# Reshaping a nanobody against a glycerol dehydratase reactivation factor

The target was the small subunit of a glycerol dehydratase reactivation factor from Fusobacteriaceae.

Target sequence: MDNRPNITLFCSDNIDREYINEILWGIEEEEIPYLLKIVPSKEVVKENYVSGTLEIGIGVLENGDALLTTRKYDKEYIQKANIFVEKNKLRDLGSNGARLVKGLPLR

Starting nanobody, numbered sequentially along the chain: QVQLQESGGGLVQAGGSLRLSCAASGRTSSIAAMGWFRKAPGKEREFVAAIIYAGGRIYYADSVKGRFAFSRDNAKNTVYLQMNSLKPEDTAVYYCVASRESRWGSIFTENVDYWGQGTQVTVSS

Predicted structure:
């Protein structure tokens, strides 16, 4: 049984973890496994959260921007939402991460 | 840098109860999960229970389900392990652990970043 996550989320360690719950719940609602890592802000970079076999990742930067991307995407992010001022977009950002794993249309 | 301080270990008769506490200090905002491992003589370290902070999901080893209860006091960065119906087989050094990682649906077993010093629990016949 493969127990590896399909999505890795790196979150800057200055962020109160409760601010990202909506993102995680969006992923869980789509039933896709994830790994959350709390790291120093300098380590929240695309090459870390979409490295190796990790095709889809989310980075939550120290300024609160949550960035959804894939390893092969050639721009900085596919979708962005700020955890402080765009709270109503966070569930969809998480769900869209999971939908990318499944090959489903984004919301 | 997270420091973990356990308390509450001791000697108890079989069938008895004991409550372990673990207080986290330092850079606690980096903690994604906290839990307990134990080490009995002649055995490898064994997962006991953990909580992941996102969503508050609690996991137990099969050997302790229904007998041990894990809880958390967010205001004090403290976790507890209430151990009921203790058996001689529960005798071990119990370690508080914390990780900067957590997984949805996964057991917290391999990615321990911080270990406490351990507290001895001895269950006599």
């Amino acid at each position: 049984m493969d127990n590896r996550p399909n999505i890795t989320l790196f979150c800057s360690d200055n962020i109160d973890r409760e601010y990202i719950n909506e993102i995680l719940w969006g992923i869980e609602e789509e039933e896709i496994p994830y790994l959350l890592k709390i790291v120093p802000s300098k380590e929240v970079v695309k090459e870390n959260y979409v490295s190796g076999t990790l095709e889809i990742g989310i980075g939550v930067l120290e300024n609160g921007d949550a960035l959804l991307t894939t390893r092969k995407y050639d721009k900085e992010y596919i979708q962005k939402a700020n955890i402080f001022v765009e709270k109503n977009k966070l569930r969809d950002l998480g769900s869209n991460g999971a939908r990318l794993v499944k090959g489903l249309p984004l919301r | 840098q997270v420091q973990l301080q356990e308390s509450g270990g001791g000697l108890v008769q079989a069938g008895g109860s004991l409550r372990l506490s673990c207080a986290a200090s330092g850079r606690t905002s980096s903690i994604a999960a906290m839990g307990w491992f134990r080490k009995a003589p002649g055995k490898e370290r064994e997962f006991v229970a953990a909580i992941i902070y996102a969503g508050g999901r609690i996991y137990y080893a099969d050997s302790v389900k229904g007998r041990f209860a894990f809880s958390r006091d967010n205001a004090k960065n403290t976790v507890y392990l209430q151990m009921n119906s203790l058996k001689p087989e529960d005798t071990a050094v119990y370690y508080c652990v914390a990780s900067r990682e957590s997984r949805w649906g996964s057991i917290f077993t391999e990615n321990v970043d911080y270990w406490g010093q351990g507290t001895q629990v001895t269950v006599s016949s």

All structures and effects on binding were computed, not measured.

## CDR3 and CDR1

The first replacement was W104L, in the binder's CDR3. The tryptophan lay against target E28, E31, I32, P33 and Y34, and shared a backbone hydrogen bond with Y34. The W104L mutant was predicted to bind far less avidly than the starting design. It could not be placed reliably on the target, probably because leucine cannot cover the surface that a broad indole ring spans.

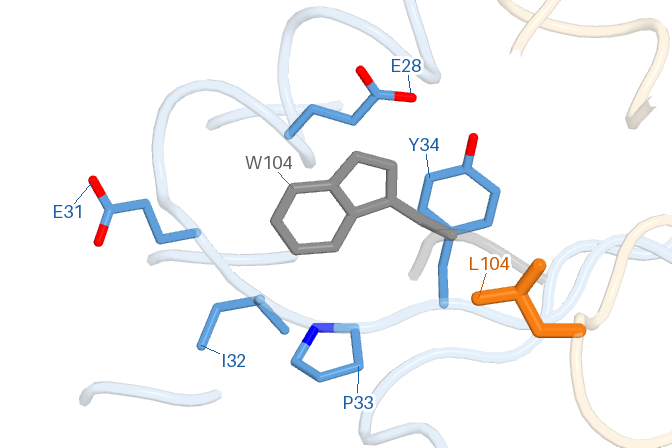
W104L laid onto the starting pose beside target E28, E31, I32, P33 and Y34, with the old side chain gray, the new one orange and target residues blue. In every panel, a dashed line is a polar contact in that particular model; some don't hold up in repeat predictions, and the text doesn't count them.

S29R/A32V altered CDR1, where S29 hydrogen-bonded to target D13 and R17, and A32 grazed target L36 and I38. Their predicted effect was to weaken binding greatly. No dependable pose emerged. Crowding or a distorted loop was plausible, but neither replacement could be singled out.

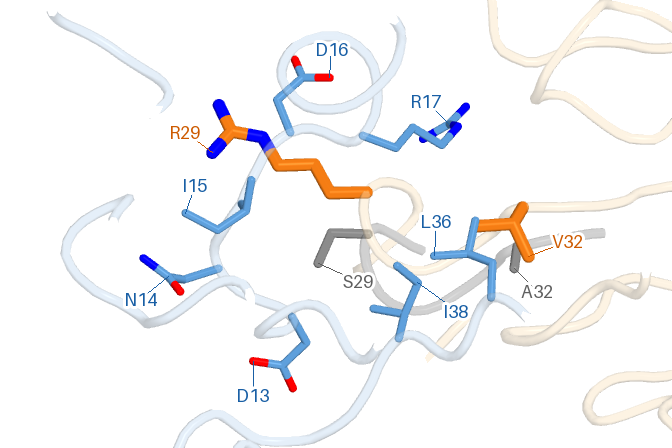
S29R/A32V near target D13, R17, L36 and I38.

S102V changed a CDR3 serine whose backbone paired with that of target L36. When introduced into this binder, it greatly improved predicted binding and gave the new running best. Valine kept the pairing and added side-chain contact with L36. In CDR2, A54 now met target R17 and I20, and G55 bonded to target W25, although S29 lost its bond to R17. Valine is nonpolar and favors extended backbones, so it probably suited both the leucine and the strand pairing.

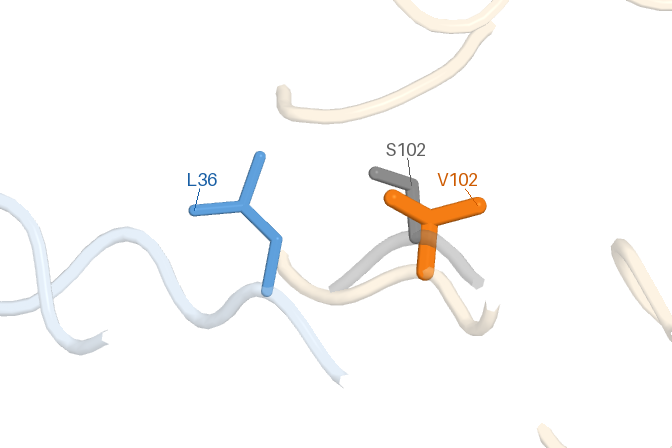
S102V beside target L36.

## CDR2 and the CDR3 strand

Y53L/R57H removed a CDR2 tyrosine that rested on target R17 and an arginine that formed a salt bridge with target E28. The mutant was expected to bind more avidly than the running best, and both replacements were kept. L53 only brushed R17 and H57 made no lasting contact, while S29 regained its bond to R17. The local contacts did not explain the gain, but the old ones were evidently dispensable.

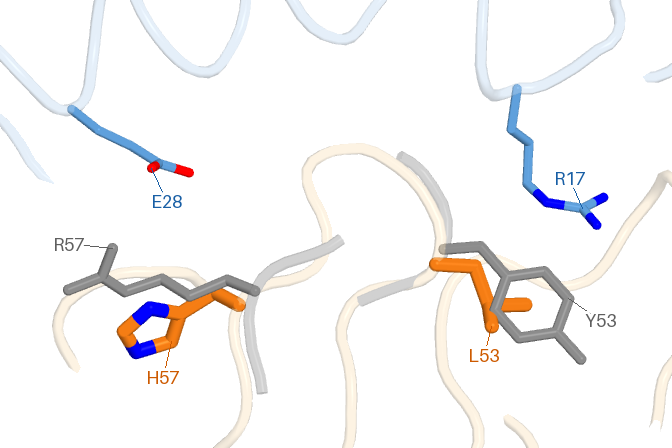
Y53L/R57H near target R17 and E28.

V102F/R103Y/W104V rewrote the stretch of CDR3 in which V102 touched target L36, R103 touched L35, and W104 covered the patch from E28 to Y34. The computed effect was a large loss of binding. The backbone bonds survived and Y103 reached target P5 as well as L35, but F102 lost the side-chain contact with L36 and V104 touched only Y34. Shrinking the tryptophan was a likely contributor, given W104L.

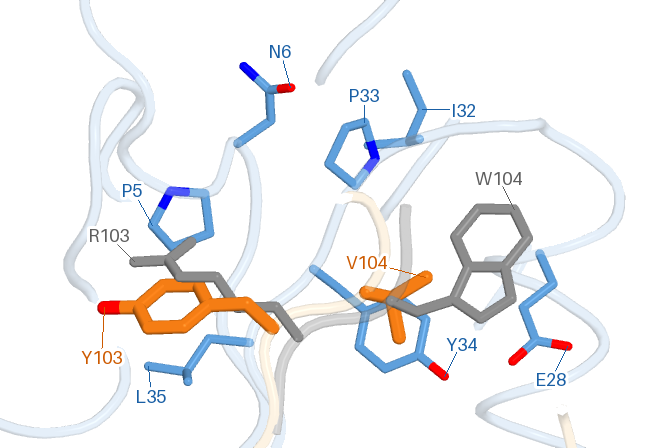
R103Y and W104V near target P5, E28, P33, Y34 and L35.

V102L/W104L put leucines in place of the valine against target L36 and the tryptophan against target Y34 and its neighbors. In this binder, the pair severely impaired predicted binding. The model found no convincing arrangement of the complex. W104L alone had done the same, so little could be learned about leucine at 102.

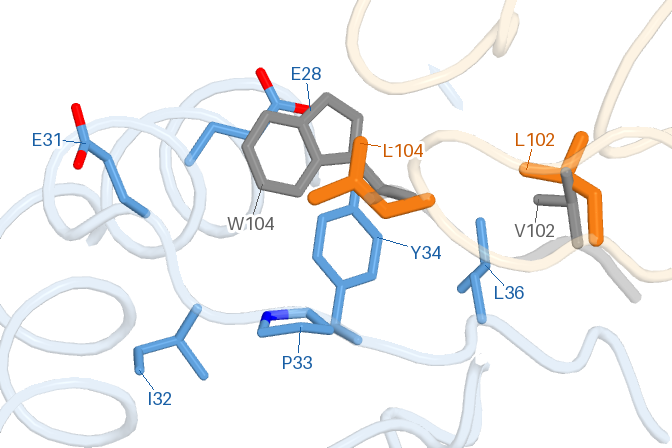
V102L/W104L beside target E28, I32, P33, Y34 and L36.

## The surface around target R17 and I38

R27N/A32L replaced a CDR1 arginine that formed a salt bridge with target D13 and an alanine that sat against target I38. This mutant was predicted to bind much less avidly than the running best. Its position on the target was uncertain. As with S29R/A32V, a larger residue at 32 may have lacked room, though losing the arginine could also have mattered.

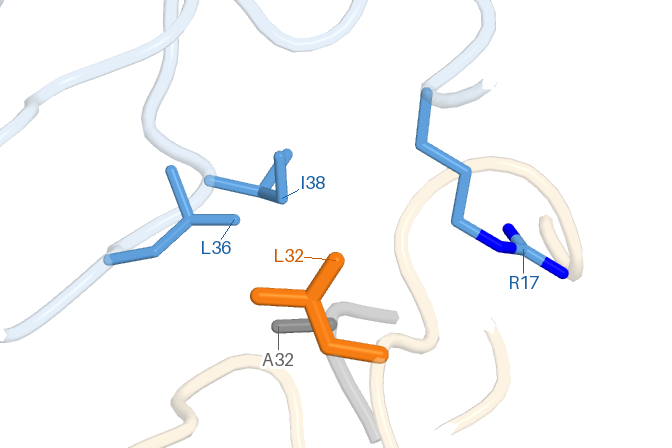
A32L near target R17, L36 and I38.

S29M/A54F/V102F enlarged three binder residues: S29, bonded to target D13 and R17; A54, against R17 and I20; and V102, against L36. What this did to predicted binding was weaken it sharply. M29 traded its hydrogen bonds for contact with target I15 and D16, F54 also reached L24, L36 and I38, and F102 added Y34. However, binder G55 lost its bonds to target N21 and W25, and binder R72 came close to the like-charged target R17. The added bulk may have pushed CDR2 out of position.

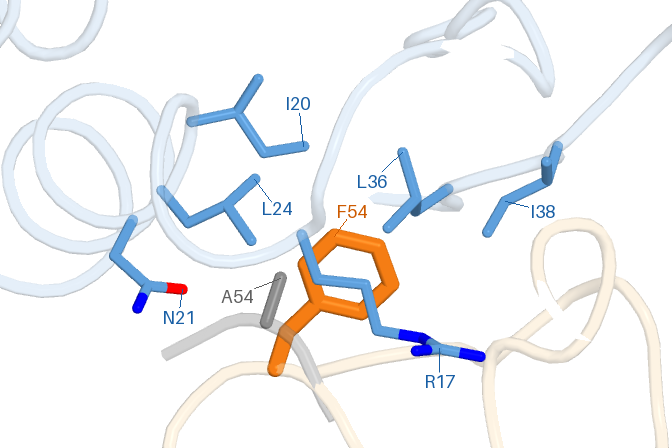
A54F among target R17, I20, N21, L24, L36 and I38.

## The flanks of the CDR3 strand

G105P replaced a binder glycine that only skimmed target P33. Once introduced, it impaired predicted binding. The proline settled against P33 and binder H57 bonded to target E28, but binder G55 lost its bond to W25 and R103 left L35. Proline's restricted backbone may have strained the loop next to W104.

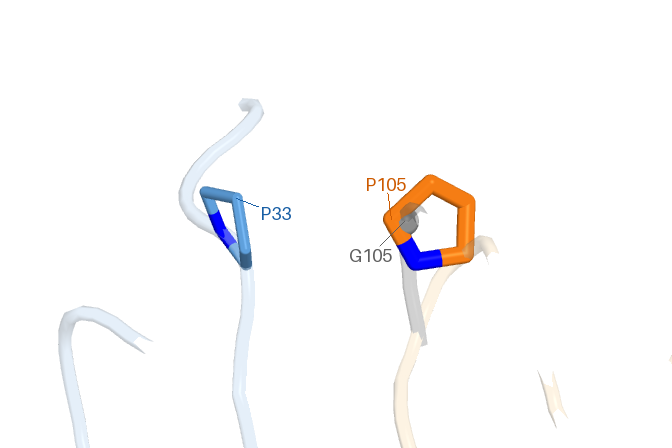
G105P beside target P33.

E101D shortened a binder glutamate that lay along target K37 and formed a salt bridge with it. The mutant was expected to bind far less avidly than the running best. Aspartate retained both interactions, so the contacts offered no explanation. Its shorter reach or weaker preference for strands might have been responsible.

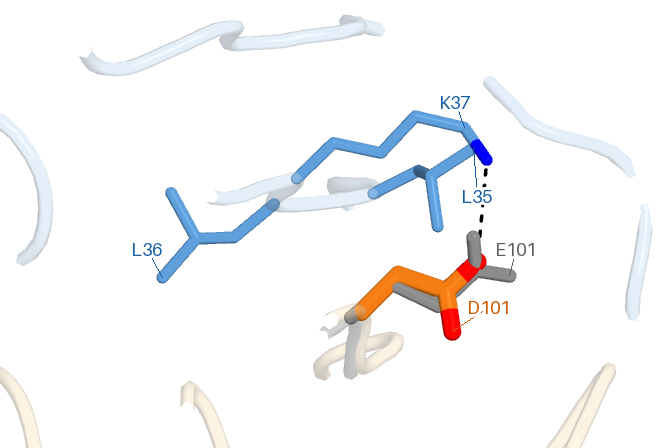
E101D near target L35, L36 and K37.

I31M/S106G/E110D combined a change in CDR1, where the backbone of I31 bonded to target R17, with two at CDR3 positions that had no persistent target contact. The predicted effect was stronger binding, and all three entered the running best. M31 kept the backbone bond, G106 and D110 stayed clear of the target, and binder framework residue K76 gained a salt bridge with target E18. The benefit may have been indirect and could not be assigned to one replacement.

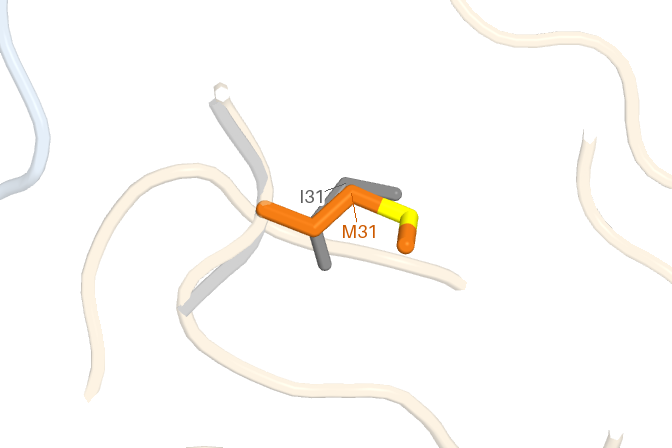
I31M, with no target residue close enough to be drawn.

## CDR2 and the region around target Y34

I52L exchanged a CDR2 isoleucine, in marginal contact with target Y34, for its isomer. In this binder, it impaired predicted binding. Leucine's contact with Y34 was just as marginal, leaving the loss unexplained. The branching of isoleucine near the backbone may have supported the loop's shape.

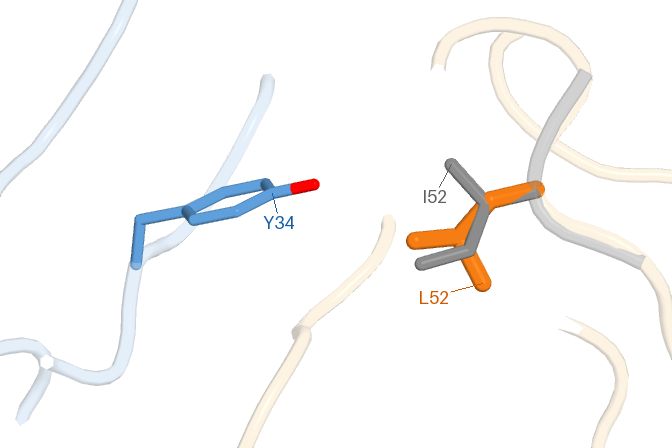
I52L near target Y34.

S29F/H57R/W104F changed the serine bonded to target D13 and R17, a histidine with no regular contact, and the tryptophan spanning target E28 to Y34. The mutant was predicted to bind less avidly than the running best. F29 met target D16 and kept only the R17 bond, R57 scarcely reached E28, and binder K76 lost its salt bridge. F104 held E28 and Y34 but released E31, I32 and P33, suggesting that a smaller ring was only a partial substitute.

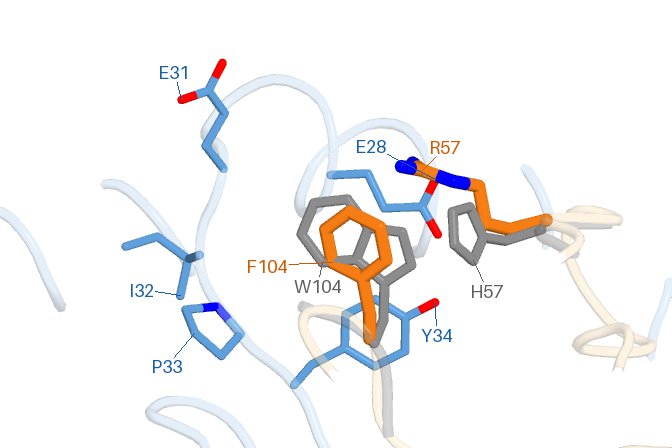
H57R and W104F near target E28, E31, I32, P33 and Y34.

A54I/G55N/G105Y enlarged three small binder residues. A54 had touched target R17 and I20, the G55 backbone had bonded to N21 and W25, and G105 had grazed P33. Their computed effect was to weaken binding drastically. No credible pose was found, perhaps because these close approaches left little room for bulk.

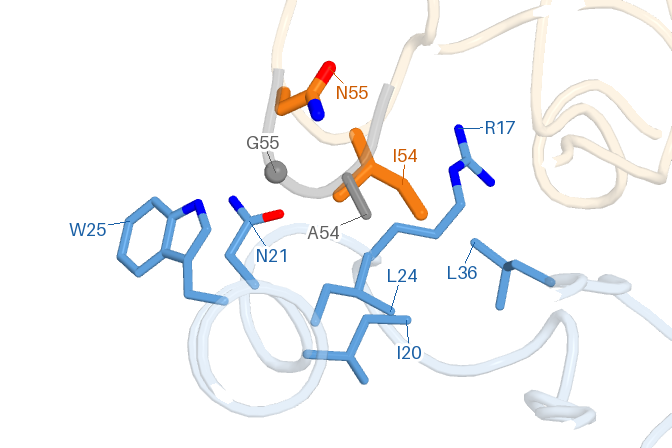
A54I and G55N near target R17, I20, N21, L24 and W25.

R100N/E101F/R103Y removed three charges from CDR3. R100 had paired with the backbone of target I38, E101 had lain over L35 and K37, and R103 had touched L35 and hydrogen-bonded to N3. Together, the replacements greatly impaired predicted binding. N100 and F101 preserved the old contacts, while Y103 shifted to target P33 and Y34. Losing the N3 bond or the acid beside K37 may have contributed.

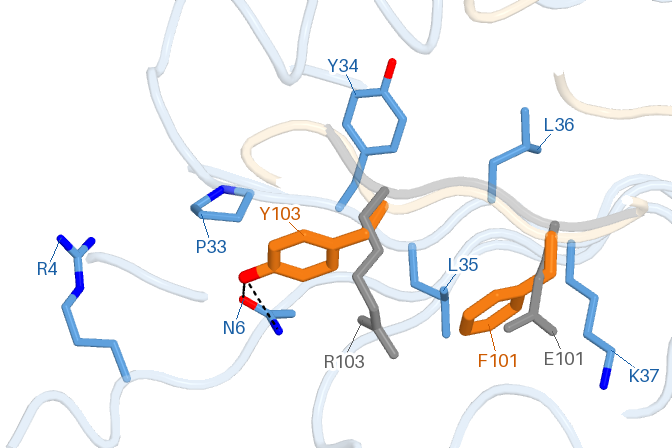
E101F and R103Y near target P33, Y34, L35 and K37.

## Along target residues 13 to 25

S29T added a methyl group to the binder serine that bonded to target D13 and R17. This mutant was expected to bind about as well as the running best, which was retained. Threonine kept both bonds and added contact with target I15 and D16. Binder A32 met target I38, while K76 lost its salt bridge, so gains and losses may have canceled.

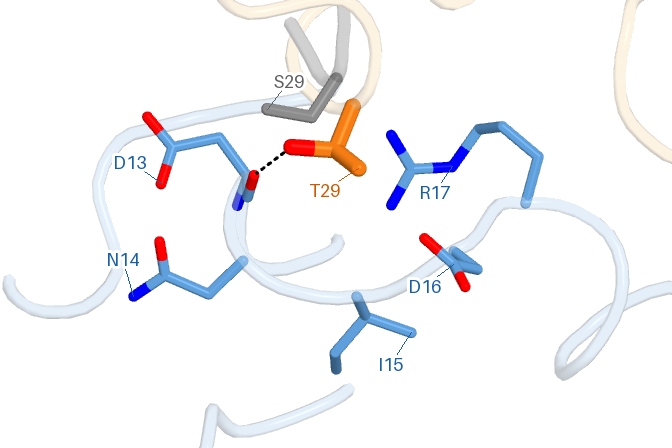
S29T beside target D13, I15, D16 and R17.

S29N put an amide in place of the same serine, with its bonds to target D13 and R17. Its predicted effect was to leave binding about as it was, and it was not kept. Asparagine made only glancing contacts, while binder A32 again met target I38. The serine's hydrogen bonds therefore seemed inessential.

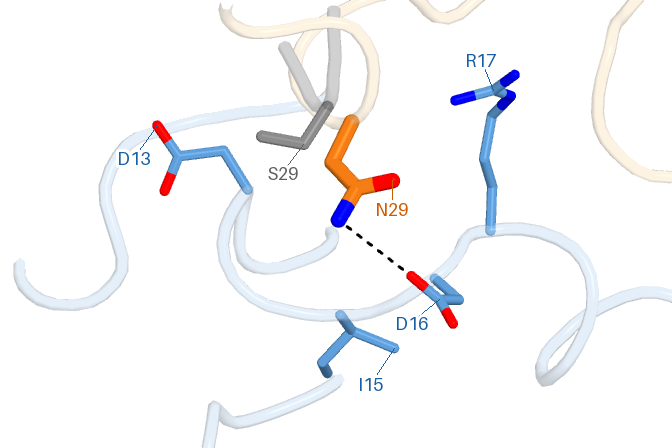
S29N beside target D13, I15, D16 and R17.

M31I/G55L changed two binder residues that bonded through their backbones, M31 to target R17 and G55 to target N21 and W25. When introduced, the pair strongly impaired predicted binding. I31 kept its bond, but L55 exchanged the glycine's bonds for side-chain contact with N21, L24 and W25. Binder K76 also left target E18, and E101 left L35. Since earlier running bests had carried I31, leucine wedging CDR2 away from the helix was the likelier cause.

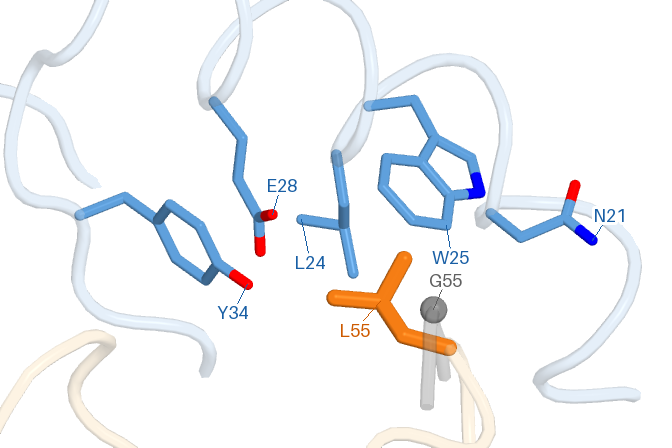
G55L near target N21, L24 and W25.

## What the target wants from a binder

The best design overall carried I31M, Y53L, R57H, S102V, S106G and E110D, and was predicted to bind far better than the start, with a confidently modelled interface.

Final sequence: QVQLQESGGGLVQAGGSLRLSCAASGRTSSMAAMGWFRKAPGKEREFVAAIILAGGHIYYADSVKGRFAFSRDNAKNTVYLQMNSLKPEDTAVYYCVASREVRWGGIFTDNVDYWGQGTQVTVSS

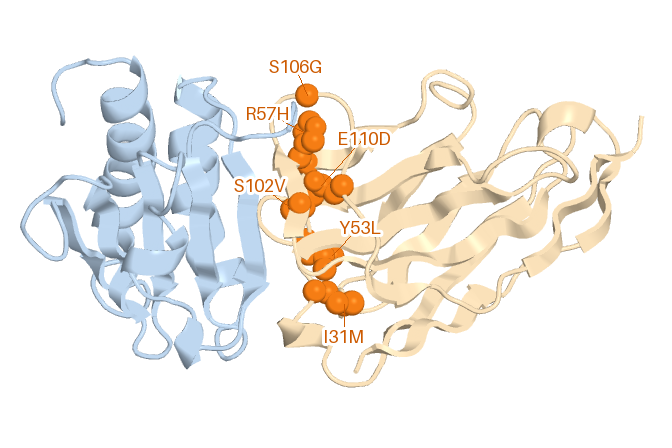
The final complex, with the target pale blue, the binder pale orange and side chains that differ from the start as orange spheres.

The predictions favored a CDR3 strand whose residues 100, 102 and 104 paired with the backbones of target I38, L36 and Y34. Single replacements supported valine over serine at binder position 102, tryptophan over leucine at 104, and glutamate over aspartate at 101. Binder R103 added contact with target N3 and L35.

Against the target's helices, the predictions favored a small A54 and G55, with the glycine backbone bonded to target N21 and W25, although the evidence came from combined replacements. CDR1 held target R17 through backbone bonds, and binder K76 paired with target E18. Binder position 29 accepted serine, threonine or asparagine.

The changes to avoid, by these predictions, were shrinking binder W104, proline at 105, leucine at 52 and, less certainly, added bulk at 32, 54 or 55. Extra contacts did not ensure better predicted binding, especially when they came at the cost of backbone hydrogen bonds.